# Rebuilding a nanobody's grip on a cofactor-biosynthesis domain

The target is a dinitrogenase iron-molybdenum cofactor biosynthesis domain-containing protein from Bacillota. The binder is a nanobody, and its three CDR loops do the recognizing.

Target sequence: MKIALSIDSNTTSGVISASFSRAPYFMIYDTETKKTDFIDNTKNADQPGAGPRVIAMLKETKIDTAIAESCGENVVMTLNNEGVVFFHAMKISAMEALALFMNNQLHLLSDIHKGHQTPGTYKV
Starting nanobody: QVQLVETGGGLVQAGGSLRLSCATSGFIFSIFPMGWYRQAPGKERELVASITVGGSTNYADSVKGRFTISRDNAKNTISLEMNSLKPDDTAVYYCNIIPLFEDFEDNWGQGTQVTVSS

Predicted complex (target, then binder):
Amino acid sequence: MKIALSIDSNTTSGVISASFSRAPYFMIYDTETKKTDFIDNTKNADQPGAGPRVIAMLKETKIDTAIAESCGENVVMTLNNEGVVFFHAMKISAMEALALFMNNQLHLLSDIHKGHQTPGTYKV
Amino acid sequence: QVQLVETGGGLVQAGGSLRLSCATSGFIFSIFPMGWYRQAPGKERELVASITVGGSTNYADSVKGRFTISRDNAKNTISLEMNSLKPDDTAVYYCNIIPLFEDFEDNWGQGTQVTVSS
Repeated sequence: MKIALSIDSNTTSGVISASFSRAPYFMIYDTETKKTDFIDNTKNADQPGAGPRVIAMLKETKIDTAIAESCGENVVMTLNNEGVVFFHAMKISAMEALALFMNNQLHLLSDIHKGHQTPGTYKV
Repeated sequence: QVQLVETGGGLVQAGGSLRLSCATSGFIFSIFPMGWYRQAPGKERELVASITVGGSTNYADSVKGRFTISRDNAKNTISLEMNSLKPDDTAVYYCNIIPLFEDFEDNWGQGTQVTVSS
């Protein structure tokens, strides 16, 4: 399984970014190898059309899962059609967001958008 | 900043007991598996006990039956109860997160010295 996290800095201590498409970096974590890779999105994040460019970039990574604080509906829908599932994390470190995900403690991003879950809470 | 502070070490005679404590801060403690490690002079650091988020424990063969790891999520602490201590248990003891990543950049505390005299 490959997991993409949108983060504000280029480390495992990087905080989950407020915006998925305009995040300066992505961390790609492979659950089978337990290795991390980082993608520099800084040149892309400041330009118009960030969403379509992030979609194209992440398709090449073959991710199964994304963890974000927020993401535009069109980006979510497009990546959902490619088999990517979105989970919600508050502005915590990538390490903490991954730990919560691996513990099955993150809500689906769609459940937050539909109001089925209160933002800022995690499953017990 | 992940911070880890080990206490409770000291000098003890063989067959004695010690209880180590690890105070943590700078991360969400309750969501990580935790471990106690030790490093003897001239040896590599080794994991001696671990505890999962759900409370399941695992021990190195050399300490099994003598050491007990526990965690307190309300206080953000882990402990290591060490009984029937042997001179071979002499080492600096450290606590840390059990890493999710192969390339995890470690944050280590100062450790606490345990010395077991014969």

Residues are numbered sequentially along each chain as shown. Every structure here is modelled, and every change in binding comes from a computer's scoring of predicted interfaces, not from a laboratory measurement.

The site centers on a target helix containing Met95, Glu96, Leu98, Ala99, Leu100 and Asn103. Beside it lie strand residues Met27, Tyr29, Lys34, Lys35 and Thr36, with loop residues Thr12, Thr33, Ile92 and Gln105 at the edges. It is a mixed surface: greasy patches broken up by a negative charge at Glu96, positive charges at the lysines and a polar Asn103.

In the starting model, the nanobody's CDR1 residues Ile28, Ile31 and Phe32 lie along the helix. From CDR3, Leu100 and Phe101 cover the nonpolar ground between helix and strands, while Glu102 pairs with Lys34 backbone to backbone. Each design below changes the template, meaning the best design so far.

## F32E

What if Phe32, in the middle of CDR1, becomes glutamate?

Prediction: the design underperforms the template by a wide margin in silico, so Phe32 stays. In the template, the phenylalanine ring rests against the target's Met95, Glu96 and Ala99. With glutamate, the model finds no placement it can trust. A likely reason is that a negative charge suits neither the nonpolar neighbors nor the like-charged Glu96.

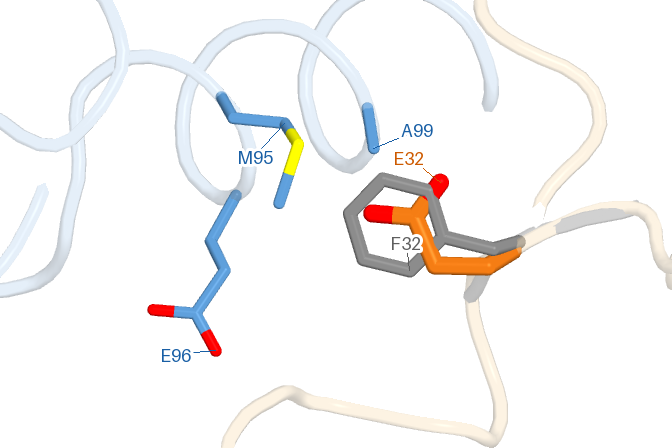
F32E laid onto the earlier design's pose, with the old side chain gray, the new one orange and target residues Met95, Glu96 and Ala99 blue. These views use one predicted model apiece and draw its polar contacts as dashes; the description keeps to bonds found in a majority of the models.

## I31P + L100M

Can proline replace Ile31 in CDR1 while methionine replaces Leu100 in CDR3?

Prediction: this pair outperforms the template in silico, and both replacements carry forward. Pro31 still touches the target's Ala99 and Leu100 but gives up Ile31's contact with Glu96 and its backbone hydrogen bond to Asn103. Met100 keeps the backbone hydrogen bond to Tyr29 and the contacts with Leu98 and Ala99. Elsewhere, the binder's Ile28 gains Ile92, while its Asp103 loses a hydrogen bond to Thr36. This tally does not explain the improvement, nor does it show which replacement matters more.

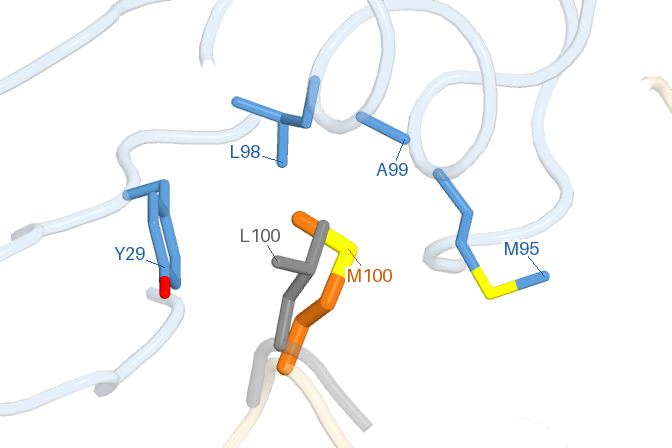
L100M in CDR3, with target residues Tyr29, Met95, Leu98 and Ala99.

## I28D + P31R

What happens when CDR1 takes on two charges, aspartate for Ile28 and arginine for Pro31?

Prediction: the design is a far poorer predicted binder, and the template is unchanged. Ile28 had been covering Ile92, Glu96 and Leu100 on the target, with a backbone hydrogen bond to Glu96, and Pro31 had been resting on Ala99 and Leu100. No dependable pose remains to show what replaces those contacts. Asp28 probably suffers from bringing a negative charge close to Glu96, though the two replacements cannot be judged separately.

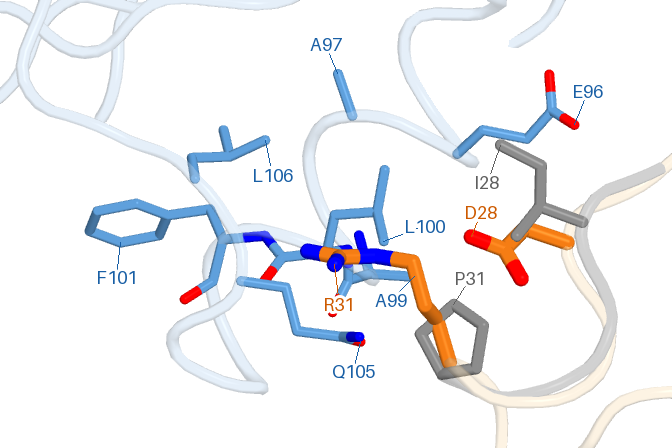
P31R and I28D laid onto the earlier design's pose, with target residues including Glu96, Ala99, Leu100 and Gln105.

## S30E + F32T

Does CDR1 accept glutamate at Ser30 together with threonine at Phe32?

Prediction: it is expected to bind much more weakly, and neither replacement is kept. Ser30 only grazes the target's Gln105, whereas Phe32 lies against Met95, Glu96 and Ala99. The model loses its confident placement here too. Threonine is smaller, more polar and not aromatic, so it probably cannot cover the surface that Phe32 covers. Glu30 may contribute to the loss as well.

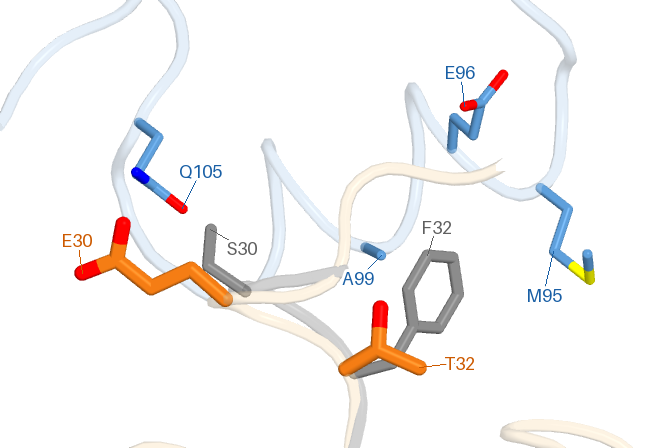
F32T and S30E laid onto the earlier design's pose, with target residues Met95, Glu96, Ala99 and Gln105.

## P33D + V53S

How does the template respond to aspartate for Pro33 in CDR1 and serine for Val53 in CDR2?

Prediction: the pair is a better predicted binder, and both replacements join the template. Val53 had merely brushed the target's Asn103; Ser53 forms a hydrogen bond to it. Pro31 also gains a backbone hydrogen bond to the same asparagine. Position 33 has no steady target contact before or after. The improvement plausibly reflects a small polar side chain meeting a polar partner, but the contribution of Asp33 remains unknown.

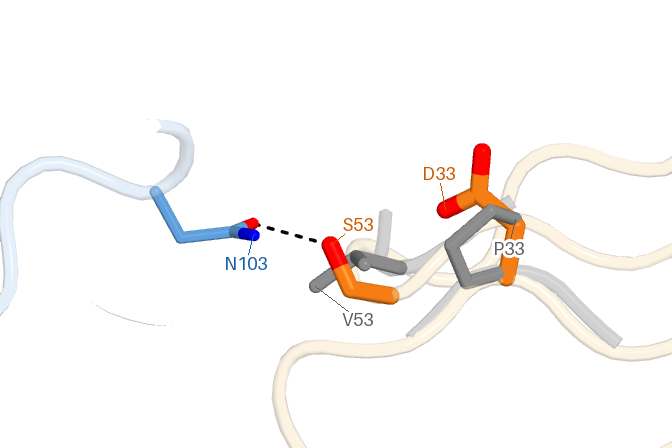
V53S and P33D, with target residue Asn103.

## I28K + I97M

Would lysine at Ile28 in CDR1 and methionine at Ile97 in CDR3 serve the interface?

Prediction: the design underperforms heavily in silico, and the template stands. Lys28 keeps the backbone hydrogen bond to the target's Glu96, but the side-chain contacts Ile28 made with Ile92 and Glu96 disappear. Ile97 had only a light touch on Met95, and Met97 has no steady contact. Although lysine's positive charge might seem a match for Glu96, it probably makes a poor substitute for a nonpolar side chain beside Ile92.

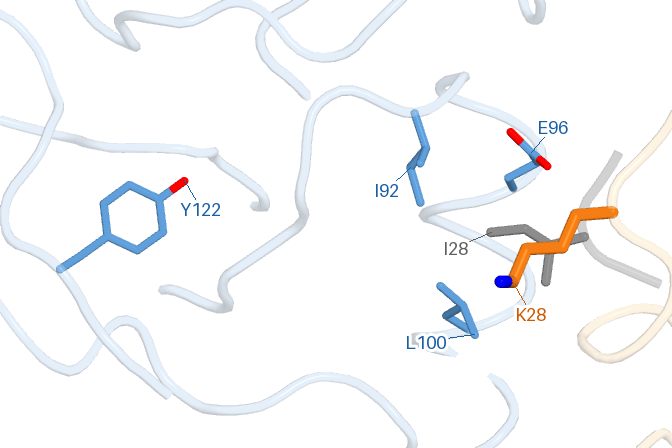
I28K in CDR1, with target residues Ile92, Glu96, Leu100 and Tyr122.

## F27G + F101Y

What if Phe27, at the start of CDR1, shrinks to glycine while Phe101 in CDR3 gains a hydroxyl as tyrosine?

Prediction: binding is modelled as much weaker, and both phenylalanines remain. Phe27 makes only slight contact with Glu96. Phe101 is far busier, touching the target's Thr12, Tyr29, Thr36, Met95 and Leu98. The altered design has no reliable pose. Tyrosine keeps the aromatic ring, so its added polar group may be the problem, but the loss of Phe27's side chain could equally matter.

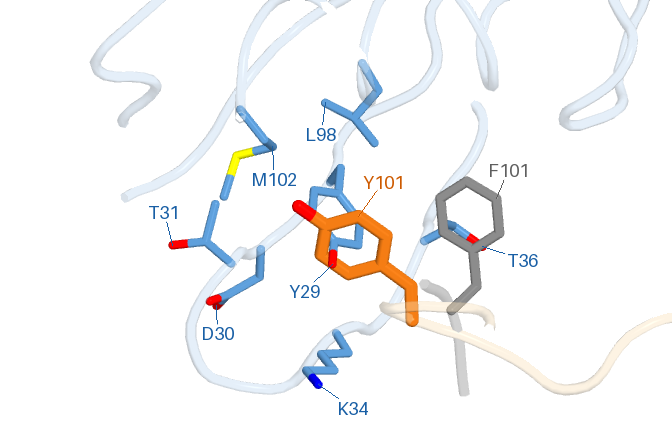
F101Y laid onto the earlier design's pose, with target residues including Tyr29, Lys34, Thr36 and Leu98.

## F27Y + F101D

And if Phe27 becomes tyrosine while Phe101 becomes aspartate?

Prediction: this is a far poorer predicted binder, so the template does not move. The same broad set of Phe101 contacts is at stake, and again the model offers no trustworthy arrangement. Aspartate is small and charged, a likely mismatch for surroundings that include Met95 and Leu98. Tyr27 is a gentler change at a position with little target contact, but its effect is not isolated.

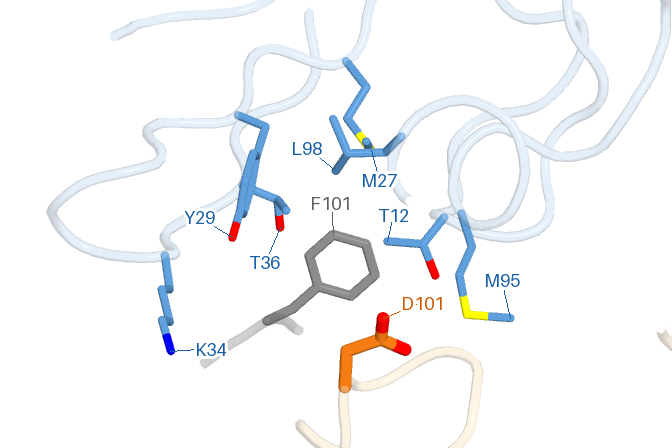
F101D laid onto the earlier design's pose, with target residues including Thr12, Tyr29, Thr36, Met95 and Leu98.

## E102A

Can Glu102, a CDR3 residue beside the target's Lys34, give up its charge and become alanine?

Prediction: yes, the design is predicted to bind more tightly, and Ala102 enters the template. The backbone-to-backbone hydrogen bond with Lys34 survives, and the alanine also rests against that lysine. Removing an acid next to a positive charge might be expected to hurt. Here the small nonpolar side chain seems to suit the spot better, and since this is the only replacement, the predicted gain belongs to it.

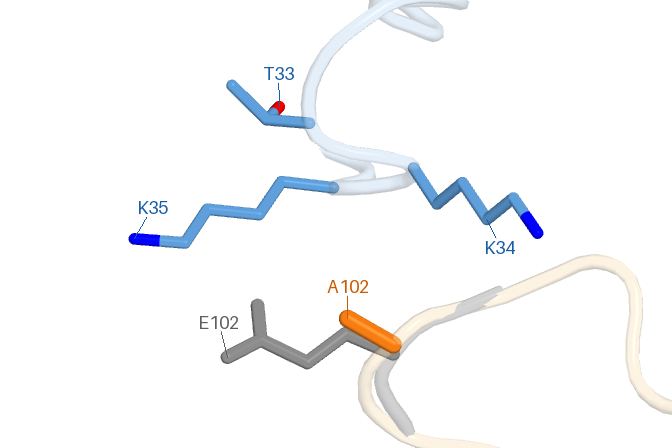
E102A in CDR3, with target residues Thr33, Lys34 and Lys35.

## A102D

Would a shorter acid, aspartate, do better than alanine at position 102?

Prediction: the design underperforms the template in silico, and Ala102 stays. Asp102 retains the backbone pairing with the target's Lys34 but loses the side-chain contact there. Nearby, the binder's Phe101 also lets go of Met95. Opposite charges alone evidently do not secure this position in the model; the likely cost is the lost nonpolar contact.

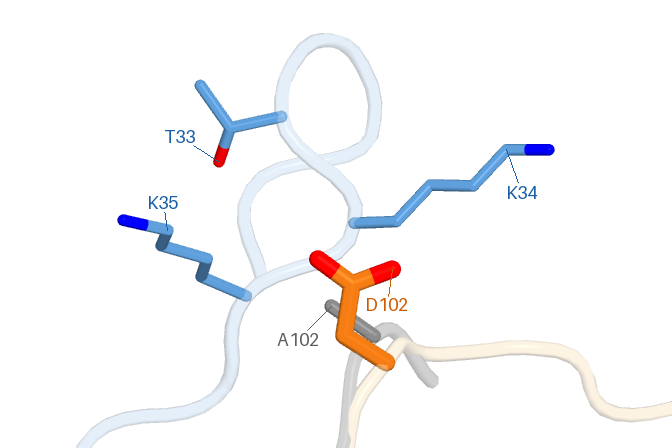
A102D in CDR3, with target residues Thr33, Lys34 and Lys35.

## I28V + I97V

Is valine, slightly smaller than isoleucine, enough at both Ile28 in CDR1 and Ile97 in CDR3?

Prediction: the pair is expected to bind much more weakly, and both isoleucines are retained. Val28 keeps its backbone hydrogen bond to the target's Glu96 and still touches that residue, but it no longer reaches Ile92. Val97 loses the faint contact with Met95. The shorter side chain at 28 may explain part of the drop, though such modest contact losses hardly account for its size.

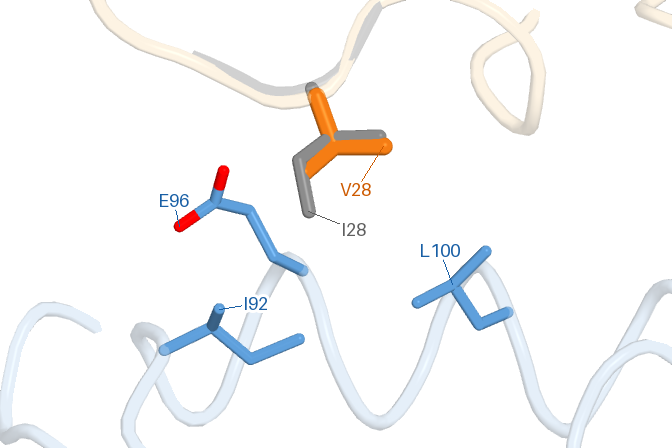
I28V in CDR1, with target residues Ile92, Glu96 and Leu100.

## S53I + M100P

What do isoleucine at Ser53 in CDR2 and proline at Met100 in CDR3 do together?

Prediction: they underperform by a large margin in silico, and neither is adopted. Ser53 had a hydrogen bond to the target's Asn103. Met100 had a backbone hydrogen bond to Tyr29 and contacts with Leu98 and Ala99. No confident arrangement survives. Isoleucine's side chain cannot form hydrogen bonds, a plausible handicap opposite Asn103, but the proline may be just as costly.

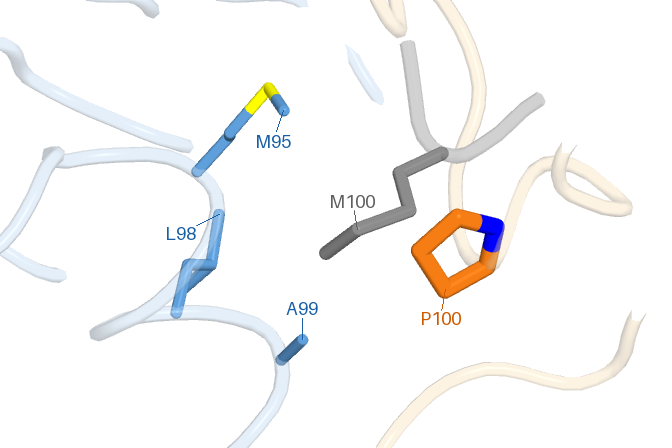
M100P in CDR3, with target residues Met95, Leu98 and Ala99.

## P31I + F101L

Can position 31 return to its original isoleucine while Phe101 in CDR3 becomes leucine?

Prediction: this is a much poorer predicted binder, leaving Pro31 and Phe101 in place. Pro31 had been touching the target's Ala99 and Leu100, with a backbone hydrogen bond to Asn103, and Phe101 had its wide spread of contacts. The model cannot place the new version reliably. Leucine is nonpolar but lacks an aromatic ring, so it may cover too little of the surface. Which replacement does more harm is unresolved.

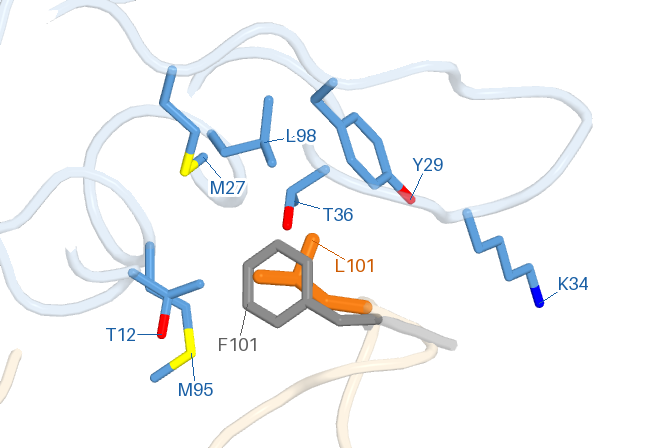
F101L in CDR3, with target residues including Thr12, Tyr29, Thr36, Met95 and Leu98.

## P31F + F101N

What if the aromatic ring moves, in effect, with phenylalanine at Pro31 and asparagine at Phe101?

Prediction: the design is modelled as a far weaker binder, and the template holds. The contacts at risk are those of the previous design, and once more no dependable pose emerges. Asparagine is polar and smaller than phenylalanine, probably a poor fit beside the target's Leu98 and Met95. A bulky ring at position 31 could add to the trouble.

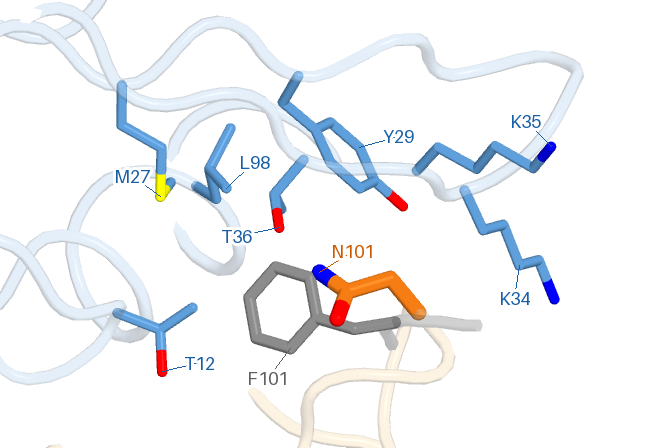
F101N laid onto the earlier design's pose, with target residues including Thr12, Tyr29, Thr36 and Leu98.

## I28T + M100L

Does threonine work at Ile28 in CDR1 if Met100 in CDR3 reverts to leucine?

Prediction: it underperforms strongly in silico, and the template keeps Ile28 and Met100. Thr28 has a hydrogen bond to the target's Glu96 but loses the packing against Ile92 and Glu96. Leu100 preserves the backbone hydrogen bond to Tyr29 and the contact with Ala99, but not the one with Leu98. The binder's Asp33 even gains a hydrogen bond to Asn103. Those polar gains apparently do not repay the nonpolar losses.

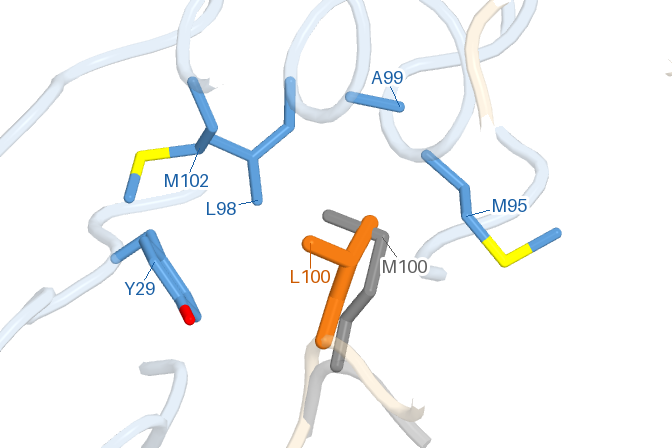
M100L in CDR3, with target residues Tyr29, Met95, Leu98, Ala99 and Met102.

## S53L

What does leucine do in place of Ser53 in CDR2, with nothing else altered?

Prediction: the design is a far poorer predicted binder, and Ser53 stays. Leu53 lies against the target's Asn103 but cannot replace serine's hydrogen bond. The disturbance spreads: the binder's Ile28 loses all its listed contacts with Ile92 and Glu96, while Pro31 picks up Glu96. A large nonpolar side chain seems ill suited to this polar spot, and here no second replacement shares the blame.

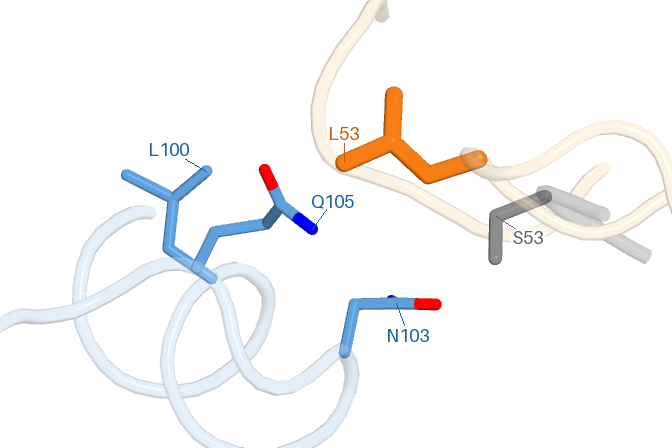
S53L in CDR2, with target residues Leu100, Asn103 and Gln105.

## The final template

The overall best is the E102A design, which also carries I31P, L100M, P33D and V53S. It is a far better predicted binder than the starting nanobody, with a confidently modelled interface.

Final nanobody: QVQLVETGGGLVQAGGSLRLSCATSGFIFSPFDMGWYRQAPGKERELVASITSGGSTNYADSVKGRFTISRDNAKNTISLEMNSLKPDDTAVYYCNIIPMFADFEDNWGQGTQVTVSS

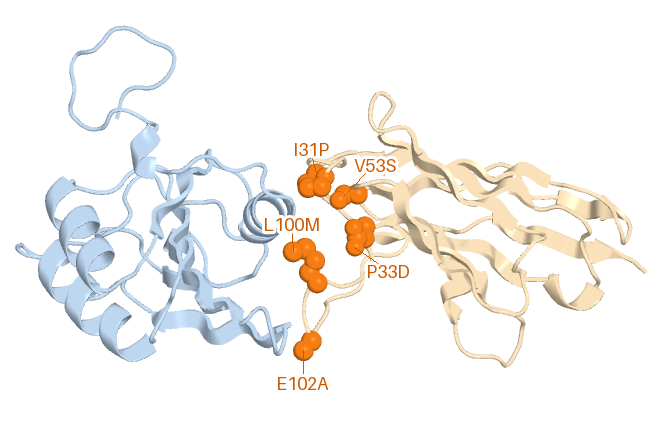
The whole final complex, target pale blue and binder pale orange, with side chains that differ from the start as orange spheres.

## What this target wants from a binder

The predictions favor a broad nonpolar core with a few well-placed polar contacts. Phe101 is its CDR3 anchor, reaching the target's helix and strands. Tyrosine, aspartate, leucine and asparagine all fail there, though always alongside a second replacement. Phe32 fills a similar role on the helix: glutamate alone is heavily disfavored, and threonine fares no better in a pair.

At position 28, the predictions favor isoleucine, which covers both Ile92 and Glu96. Aspartate, lysine, valine and threonine each appear in a losing pair, and keeping a hydrogen bond to Glu96 does not rescue the last three. Proline at 31 and methionine at 100 belong to the best design, but their separate contributions are unknown.

Opposite Asn103, the favored side chain is small and polar: serine at 53, with leucine clearly disfavored on its own. Beside Lys34, alanine at 102 is preferred over both acids, so a charge match is no safe guide there. Above all, the predictions advise against placing charge in the nonpolar core or trading its packing for an isolated hydrogen bond. The roles of positions 27, 33 and 97 remain open, since none was changed alone.